Target, glutathione S-transferase 1-like from Ditrysia: MGAGGSKTVITSTLKHCTLWKADRCPACRAVMMALDAMNLSITEIDINMDKGEHRTPEMAVMNPIQTLPIFKDRELVLCDSHAINTYLASRYNNCGQLLPVDPGGRAIVDQLLHFNSGVLCPLYRSAAYPIMHENCNFVMPQQVSGIQSAYSDLECMLVGRTWLGGSWPTLADISIAATVSTLHILVPIDKSKYPRLSSWLYRMSEELFYITANKKGLGEFSRRIDSGCVCDEKEFKCPRTSIGRRLGAVTSETENK

Starting nanobody, numbered sequentially along the chain: QVQLQESGGGLVQAGGSLRLSCTYSGQIPKNSLIGWFRQAPGKERETVATIPLGISGSQYADAVKGRFTISRDNAKDTVYLEMNSLKPEDTAVYYCASTSGGYDPKDFTNWGQGTQVTVSS

This is the structural model for those sequences.
Amino acid sequence: MGAGGSKTVITSTLKHCTLWKADRCPACRAVMMALDAMNLSITEIDINMDKGEHRTPEMAVMNPIQTLPIFKDRELVLCDSHAINTYLASRYNNCGQLLPVDPGGRAIVDQLLHFNSGVLCPLYRSAAYPIMHENCNFVMPQQVSGIQSAYSDLECMLVGRTWLGGSWPTLADISIAATVSTLHILVPIDKSKYPRLSSWLYRMSEELFYITANKKGLGEFSRRIDSGCVCDEKEFKCPRTSIGRRLGAVTSETENK
Amino acid sequence: QVQLQESGGGLVQAGGSLRLSCTYSGQIPKNSLIGWFRQAPGKERETVATIPLGISGSQYADAVKGRFTISRDNAKDTVYLEMNSLKPEDTAVYYCASTSGGYDPKDFTNWGQGTQVTVSS
């Protein structure tokens, strides 16, 4: 761990827990950020998705769907980042900061996590998969429109709010930031249209857990798609527009000012 | 074992300001929540403001919103309560407390000894 913090503050190590992950995967980074925010240290095993290591017979025994992340705590195996994070908060963190214990607060976080799983994650997968695996160098116009519509939804949810989940970041903020920061590389958030979302993402980027657990993987994701192009609604004419150059420029402003 | 020590209380005229400090020592989990509480004579202890140590954000009781600010300096192991526009009804013993197991007042298990704040009219 770096310098600069209190020597009184300590980290808890969970020797029975293992996370199989890839840093460029936003669902994996959501777990990694949650672990850091919850002050938990566990064994993390890097999986090379380009080599198909997530699809070996050994991995399929733990997760028949062959997705990452995969988490194990003794006999318990979990394969969904939201399930992993809510388990970790309930089992090992047991405070109301990241996952409220009151039913109303819990329901607010749950509904936001469902928005991430049901709306944001599918948009990410649809936009990113062709670029990473099918020699596509642009985001399809329908996908651009869908992503921008989701940005508009989040902009509305942030009216009168500093954080999506309450008085401080919750598991919902963490998971959505992992997904939205990745979507931002593909379809940049227009500050003039989405000022609250843009400000929220900037605030999340200043959190220690984000710096520790999200920034490196975002860089890896950006490099992986660097040869592609960004396709917006107005310029869907050339599939060979360079998506990577435009996405790379955005990341250098958010890293440190 | 976390130990908490308040300082900065005193007598102040209505409309005035005070800054309370809560220094913590021992080993405290990063995911801990520090709170300021107050108890006026003959009344129950009430939450004033809370702040997590490991993430941003803070929470305030309605009676103090806009007048009080909670902040932290993790390098100094200290949490502050800036109290502005003080009113006589703010008169109380102010306590600092911590929890890592929930944030209802009953979940705060480590308490300081308290510091008196008196606001004269």
């Amino acid at each position: 761990m770096g310098a600069g913090g209190s020597k009184t503050v300590i980290t808890s190590t969970l020797k029975h827990c293992t996370l199989w992950k890839a840093d460029r995967c936003p669902a994996c980074r959501a777990v990694m950020m949650a672990l850091d925010a919850m002050n938990l240290s566990i064994t993390e095993i890097d999986i090379n998705m380009d080599k198909g290591e997530h699809r070996t017979p050994e991995m399929a025994v733990m997760n028949p769907i062959q997705t990452l992340p995969i988490f194990k705590d003794r006999e318990l195996v979990l394969c969904d980042s939201h399930a992993i994070n809510t388990y970790l908060a309930s089992r090992y963190n047991n405070c109301g900061q990241l996952l409220p214990v009151d039913p109303g607060g819990r329901a607010i976080v749950d509904q936001l996590l469902h928005f991430n799983s049901g709306v944001l994650c599918p948009l990410y997968r649809s936009a990113a998969y062709p670029i990473m695996h099918e020699n596509c160098n642009f985001v399809m116009p329908q996908q651009v429109s869908g992503i921008q519509s989701a940005y508009s939804d989040l902009e509305c949810m942030l009216v009168g709010r500093t954080w999506l989940g309450g008085s401080w970041p919750t598991l919902a903020d963490i998971s959505i930031a992992a997904t939205v920061s990745t979507l931002h590389i593909l379809v940049p958030i227009d500050k003039s249209k989405y000022p609250r979302l843009s400000s929220w993402l900037y605030r999340m980027s200043e959190e220690l857990f984000y710096i520790t657990a999200n920034k490196k993987g975002l860089g890896e994701f950006s490099r992986r798609i660097d040869s592609g192009c960004v396709c917006d609604e107005k310029e869907f004419k050339c599939p060979r527009t360079s998506i990577g150059r435009r996405l790379g420029a955005v990341t250098s402003e958010t890293e440190n000012k | 074992q976390v130990q908490l020590q308040e300082s900065g209380g005193g007598l102040v005229q209505a409309g005035g300001s005070l800054r309370l400090s809560c220094t913590y020592s021992g080993q405290i989990p990063k995911n801990s929540l520090i709170g300021w509480f107050r108890q006026a004579p003959g009344k129950e202890r009430e939450t004033v403001a809370t702040i997590p140590l490991g993430i941003s954000g803070s929470q305030y009781a309605d009676a103090v919103k806009g007048r009080f600010t909670i902040s932290r300096d993790n390098a100094k192991d200290t949490v502050y309560l800036e109290m502005n526009s003080l009113k006589p009804e703010d008169t109380a013993v102010y306590y600092c407390a911590s929890t890592s197991g929930g944030y209802d007042p009953k979940d705060f298990t480590n308490w300081g000894q308290g510091t008196q704040v008196t606001v004269s009219s």

All structures and outcomes described here were predicted rather than measured, and real binding may differ.

## Step 1: position 54

Following a change of G to N at position 54, in CDR2, predicted binding was enhanced. The glycine had no stable contact, whereas the asparagine hydrogen-bonded to the backbone of target A37, probably adding an anchor. Binder N31 also gained a hydrogen bond to the backbone of target M38. This design became the parent sequence.

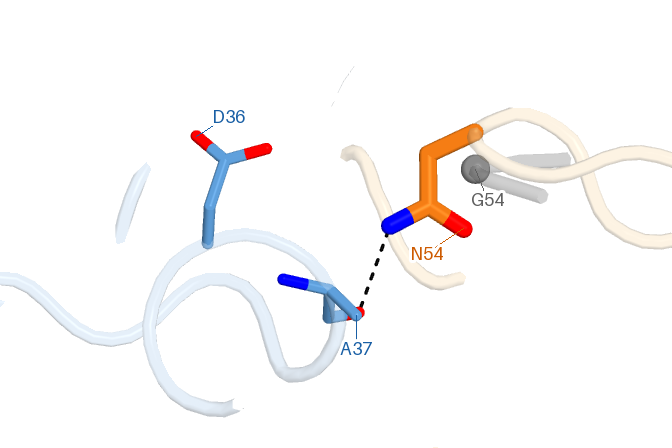
G to N at position 54 near target D36 and A37, with the old side chain gray, the new one orange and target residues blue. The close-ups each come from a single predicted structure, whose polar contacts are dashed; the text counts only contacts that most of the models share.

## Step 2: positions 29, 33, 54 and 58

With P to Y at position 29, L to A at 33, N to G at 54 and S to T at 58, modelled binding went down. Binder Y29 packed against target I10, and position 58 stayed peripheral. Position 33 lost target W168 and position 54 its new hydrogen bond, which probably outweighed any gain. The changes were dropped.

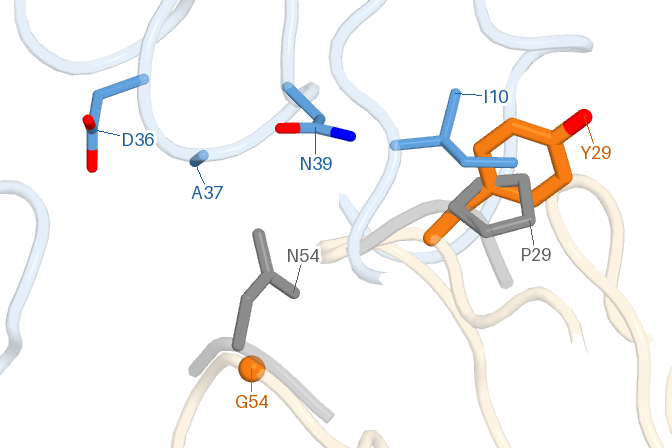
P to Y at position 29 and N to G at 54, with target I10, D36, A37 and N39.

## Step 3: positions 29 and 104

Changing P to Y at position 29 and D to G at 104 raised predicted affinity. In CDR1, the tyrosine lay against hydrophobic target I10, which proline had only grazed. In CDR3, glycine replaced a scarcely engaged aspartate and formed a backbone hydrogen bond with target C95. Either could have helped, and both were kept.

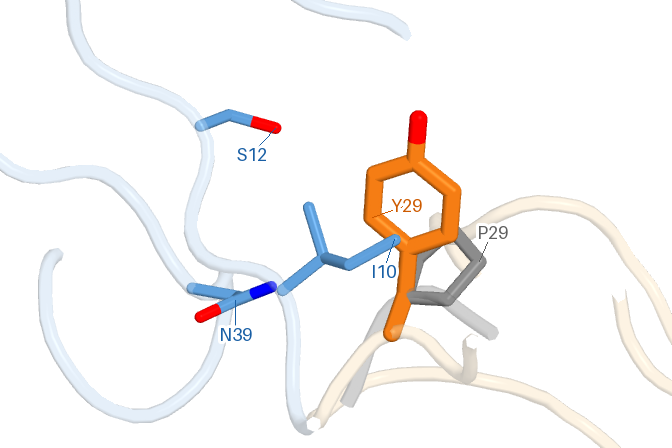
P to Y at position 29, with target I10, S12 and N39.

## Step 4: positions 55, 59 and 103

Following I to M at position 55, Q to K at 59 and Y to S at 103, computed binding was enhanced. Binder I55 had touched target F209; the longer, flexible methionine also reached Q97, L98 and P169. Binder K59 added target S167 to its W168 contact, while position 103 gave up target A37, Q97 and L98. Fuller coverage of a largely hydrophobic patch may have helped, though no change was isolated. All three entered the parent sequence.

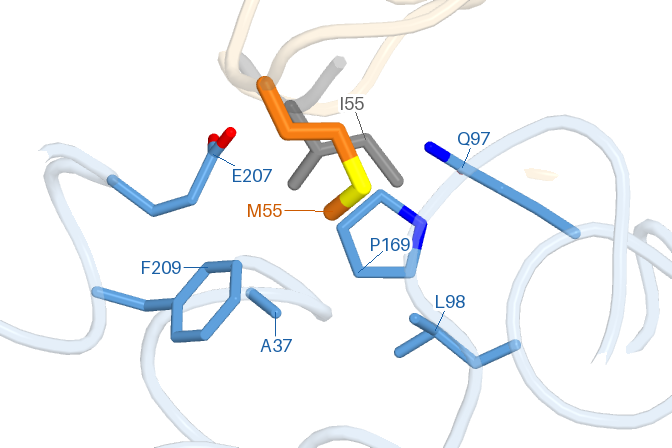
I to M at position 55, with target Q97, L98, P169 and F209.

## Step 5: positions 29, 30, 103 and 104

With Y to T at position 29, K to E at 30, S to V at 103 and G to A at 104, expected binding fell sharply. No reliable pose emerged. Binder K30 had formed a salt bridge with target D36, so glutamate may have introduced repulsion, but the other changes could also have contributed. None was kept.

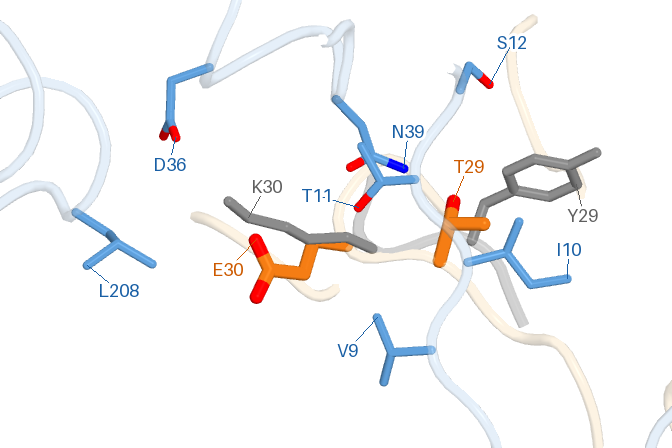
K to E at position 30 and Y to T at 29, overlaid on the parent pose near target I10, D36 and N39.

## Step 6: position 28

Changing I to V at position 28 left predicted affinity about the same. Both residues rested against target K7 and paired with target T8 and I10 through backbone hydrogen bonds, which apparently did not need the extra methyl group. The parent sequence retained isoleucine.

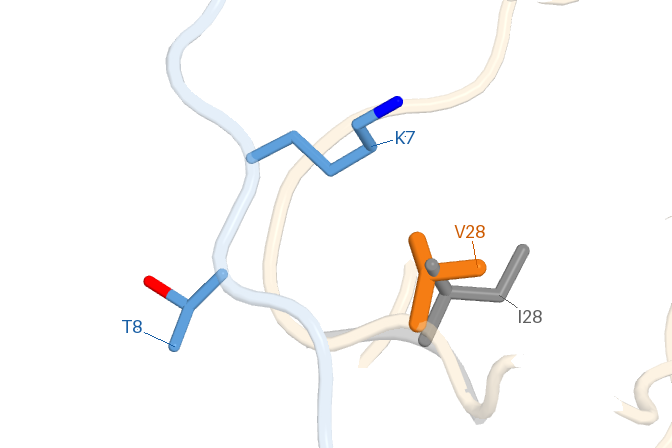
I to V at position 28, with target K7 and T8.

## Step 7: position 31

Following N to T at position 31, modelled binding was reduced. Threonine still touched target M38 but lost the hydrogen bond to its backbone and the packing against target N39. The salt bridge from binder K30 also disappeared. The shorter side chain probably could not reach as the amide had, and asparagine stayed.

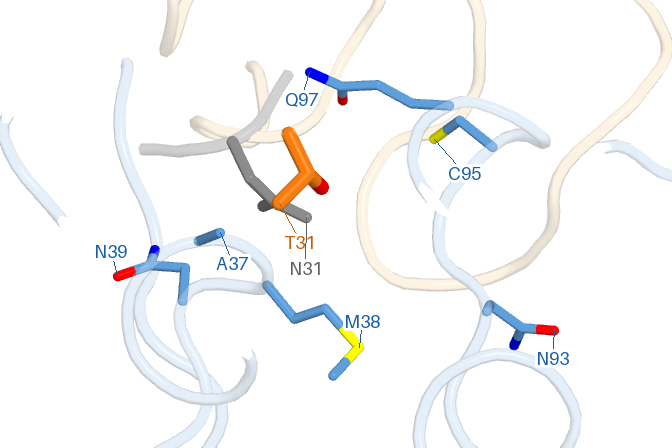
N to T at position 31, with target M38 and N39.

## Step 8: positions 26 and 29

With G to M at position 26 and Y to K at 29, predicted binding went down. Position 26 lost its backbone hydrogen bonds with target S6 and T8, perhaps because they relied on glycine's flexibility. Lysine did not reproduce the tyrosine's packing against target I10. Either loss could have mattered, and both changes were discarded.

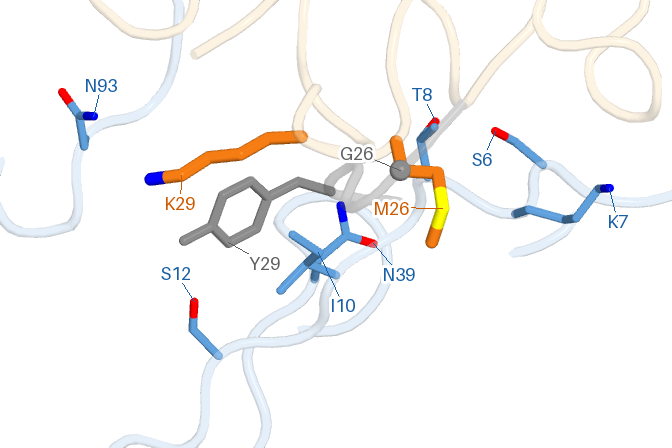
G to M at position 26 and Y to K at 29, with target S6, T8 and I10.

## Step 9: positions 31 and 59

Changing N to W at position 31 and K to Y at 59 greatly lowered computed affinity. Tryptophan reached target C95 but lost the hydrogen bond to the backbone of target M38. Tyrosine only brushed target S167 and W168, where lysine had packed. Aromatic bulk seemed a poor substitute for the earlier contacts, and the parent sequence stood.

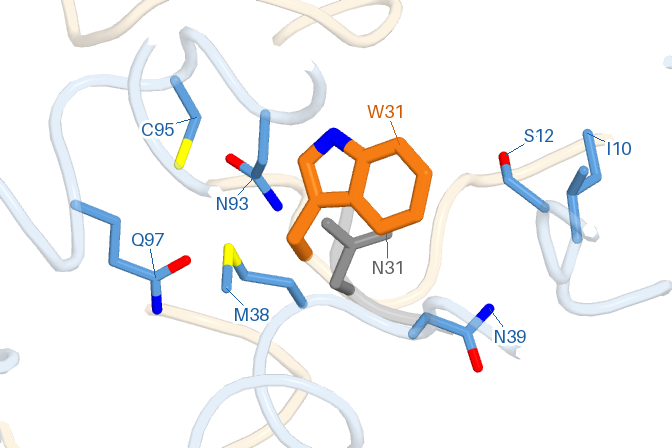
N to W at position 31, with target M38, N39 and C95.

## Step 10: positions 27, 54, 56 and 57

Following Q to N at position 27, N to Y at 54, S to G at 56 and G to V at 57, expected binding was greatly reduced. The binder could not be placed with confidence. The replaced residues had packed against target I10 and W163 and hydrogen-bonded to A37 and E207, so several anchors may have failed together. Nothing was carried forward.

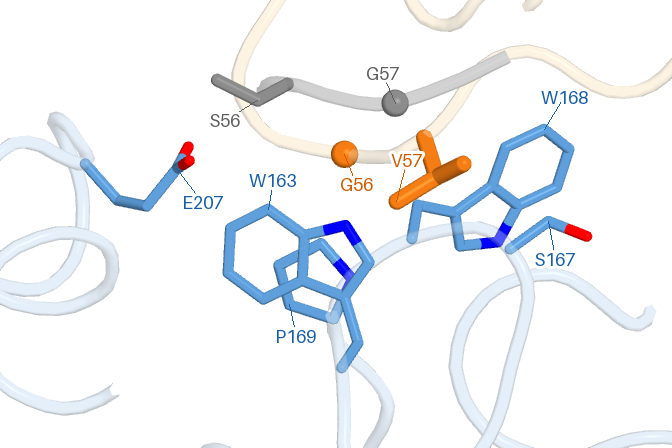
S to G at position 56 and G to V at 57, overlaid on the parent pose near target W163, W168 and E207.

## Step 11: positions 54, 55, 59 and 103

With N to G at position 54, M to I at 55, K to Q at 59 and S to Y at 103, modelled binding went down. These reversions removed the bond to target A37 and shifted position 55 from target Q97, L98 and P169 to W168, retaining F209. Binder Y103 picked up target N93, N94, Q97 and L98, apparently without making up the loss. The parent sequence was retained.

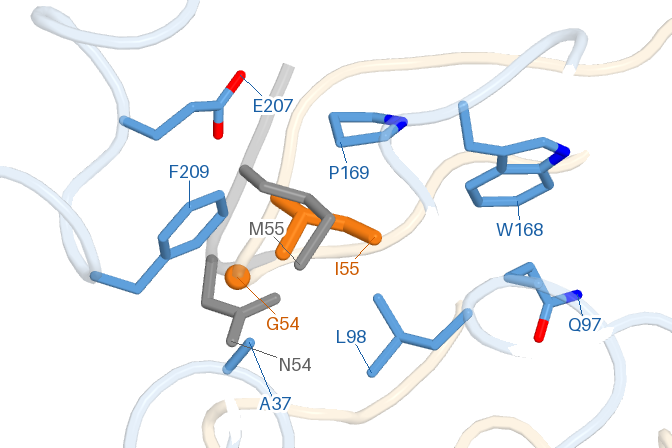
M to I at position 55 and N to G at 54, with target A37, L98, W168, P169 and F209.

## Step 12: position 56

Changing S to G at position 56 sharply lowered predicted affinity, leaving no trustworthy pose. The serine had packed against target W163 and hydrogen-bonded to target E207 through both backbone and side chain. Glycine lacks the hydroxyl that suits this carboxylate and may also have loosened the loop. This change alone could have accounted for step 10, and it was rejected.

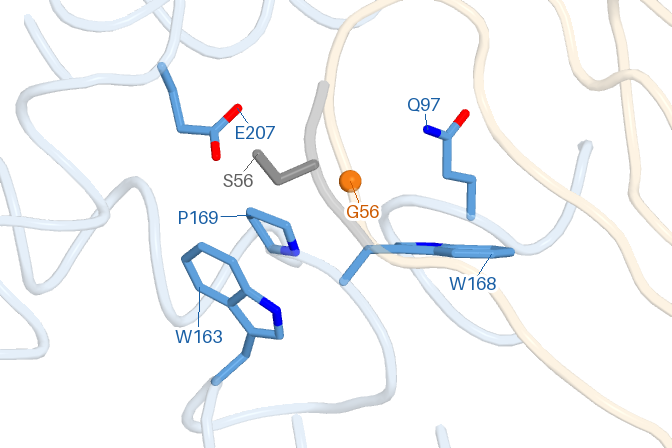
S to G at position 56, overlaid on the parent pose near target W163 and E207.

## Step 13: positions 28, 30 and 56

Following I to L at position 28, K to S at 30 and S to N at 56, computed binding was greatly reduced. The pose was too uncertain to interpret. Serine could not replace the lysine's charge beside target D36, and asparagine may have fitted poorly between target W163 and E207, but the cause remained unresolved. All three were dropped.

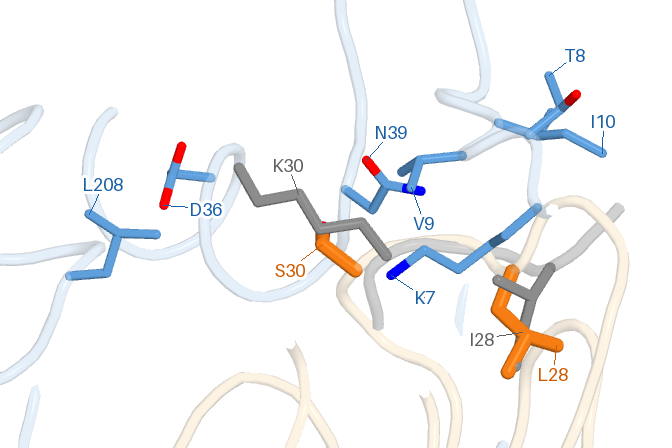
K to S at position 30 and I to L at 28, overlaid on the parent pose near target K7, I10 and D36.

## Step 14: positions 30 and 103

With K to F at position 30 and S to D at 103, expected binding fell steeply. No dependable pose was found. A bulky ring replaced the lysine beside target D36 and N39, and a charge replaced a serine that had skimmed target N94 and C95. Either might have disrupted the interface, and neither was kept.

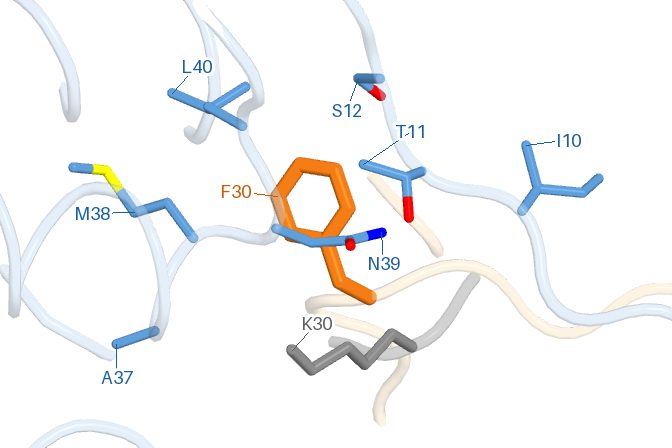
K to F at position 30, overlaid on the parent pose near target I10, M38 and N39.

## Step 15: positions 28, 30, 59 and 102

Changing I to V at position 28, K to P at 30, K to Q at 59 and G to D at 102 raised predicted affinity. The pose shifted. Proline gave up the salt bridge with target D36 and packed against target V9 and N39, perhaps also stiffening CDR1. Binder V28 kept its backbone pairing, Q59 still touched target W168, and position 102 lost a backbone bond with target C95.

In CDR2, S56 gained packing against target P169 and binder G57 bonded to target Q97, while binder P52 left target W168. No single change could be credited, but the salt bridge was dispensable in this combination. All four entered the parent sequence.

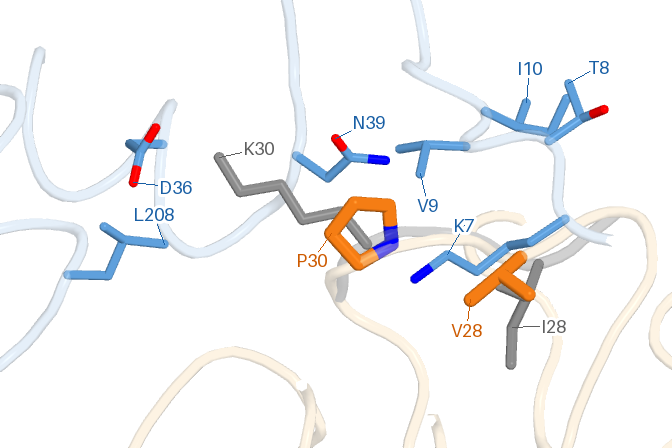
I to V at position 28 and K to P at 30, with target K7, V9, D36 and N39.

## Step 16: positions 54 and 100

Following N to I at position 54 and S to N at 100, modelled binding was greatly reduced, with no convincing pose. Binder S100 had no lasting target contact, so the likelier cause was isoleucine, whose side chain cannot hydrogen-bond to the backbone of target A37. Both changes were discarded.

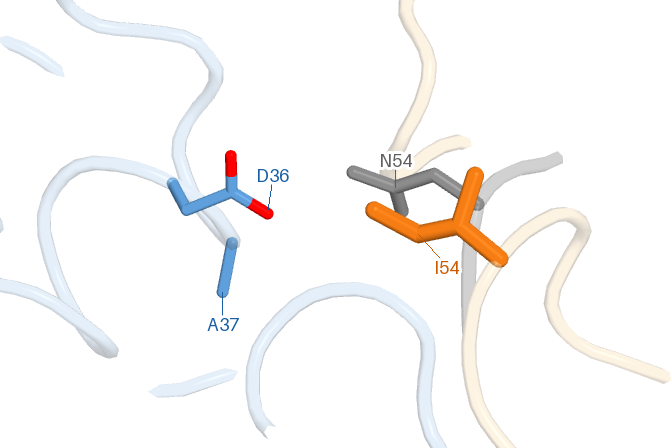
N to I at position 54, with target D36 and A37.

## Step 17: position 103

With S to A at position 103, predicted binding roughly stayed put. Serine had only grazed target N94 and alanine made no stable contact, suggesting that the hydroxyl contributed little. The parent sequence kept serine.

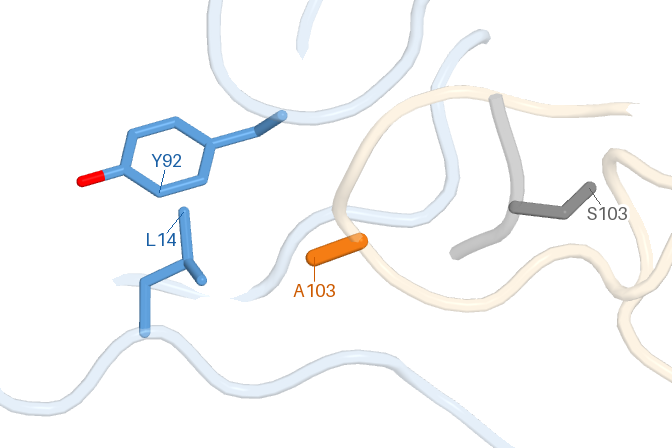
S to A at position 103, with the earlier binder overlaid on the new pose and target L14 and Y92 drawn.

## Final design

The best design came from step 15 and was predicted to bind far better than the starting nanobody, with a confidently modelled interface.

Final sequence: QVQLQESGGGLVQAGGSLRLSCTYSGQVYPNSLIGWFRQAPGKERETVATIPLNMSGSQYADAVKGRFTISRDNAKDTVYLEMNSLKPEDTAVYYCASTSGDSGPKDFTNWGQGTQVTVSS

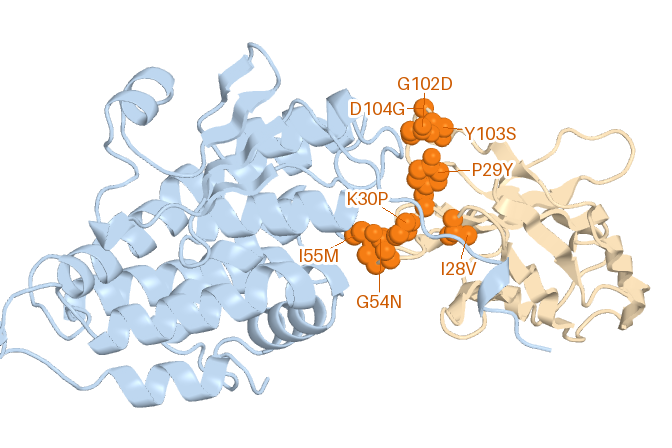
The final complex, with the target pale blue, the binder pale orange and side chains that differ from the start as orange spheres.

## What the predictions favored

In CDR1, the predictions favored backbone pairing with target S6, T8 and I10, supplied by glycine at binder position 26 and valine or isoleucine at 28. Tyrosine at 29 covered target I10, and compact proline at 30 met target V9, although neither was tested alone. Position 31 preferred an asparagine amide that reached the backbone of target M38.

In CDR2, they favored asparagine at 54 for the backbone of target A37, a flexible hydrophobic methionine at 55 for target L98, P169 and F209, and serine's small hydroxyl side chain at 56 for target E207. Binder Q59 against target W168 and a salt bridge from framework D77 to target K7 added support, while CDR3 made little contact in the final pose.

The clearest choices to avoid were glycine at binder position 54 or 56 and threonine at 31. Combined changes also argued, less directly, against methionine at 26, glutamate, serine or phenylalanine at 30, and bulky hydrophobic residues at 31 or 54.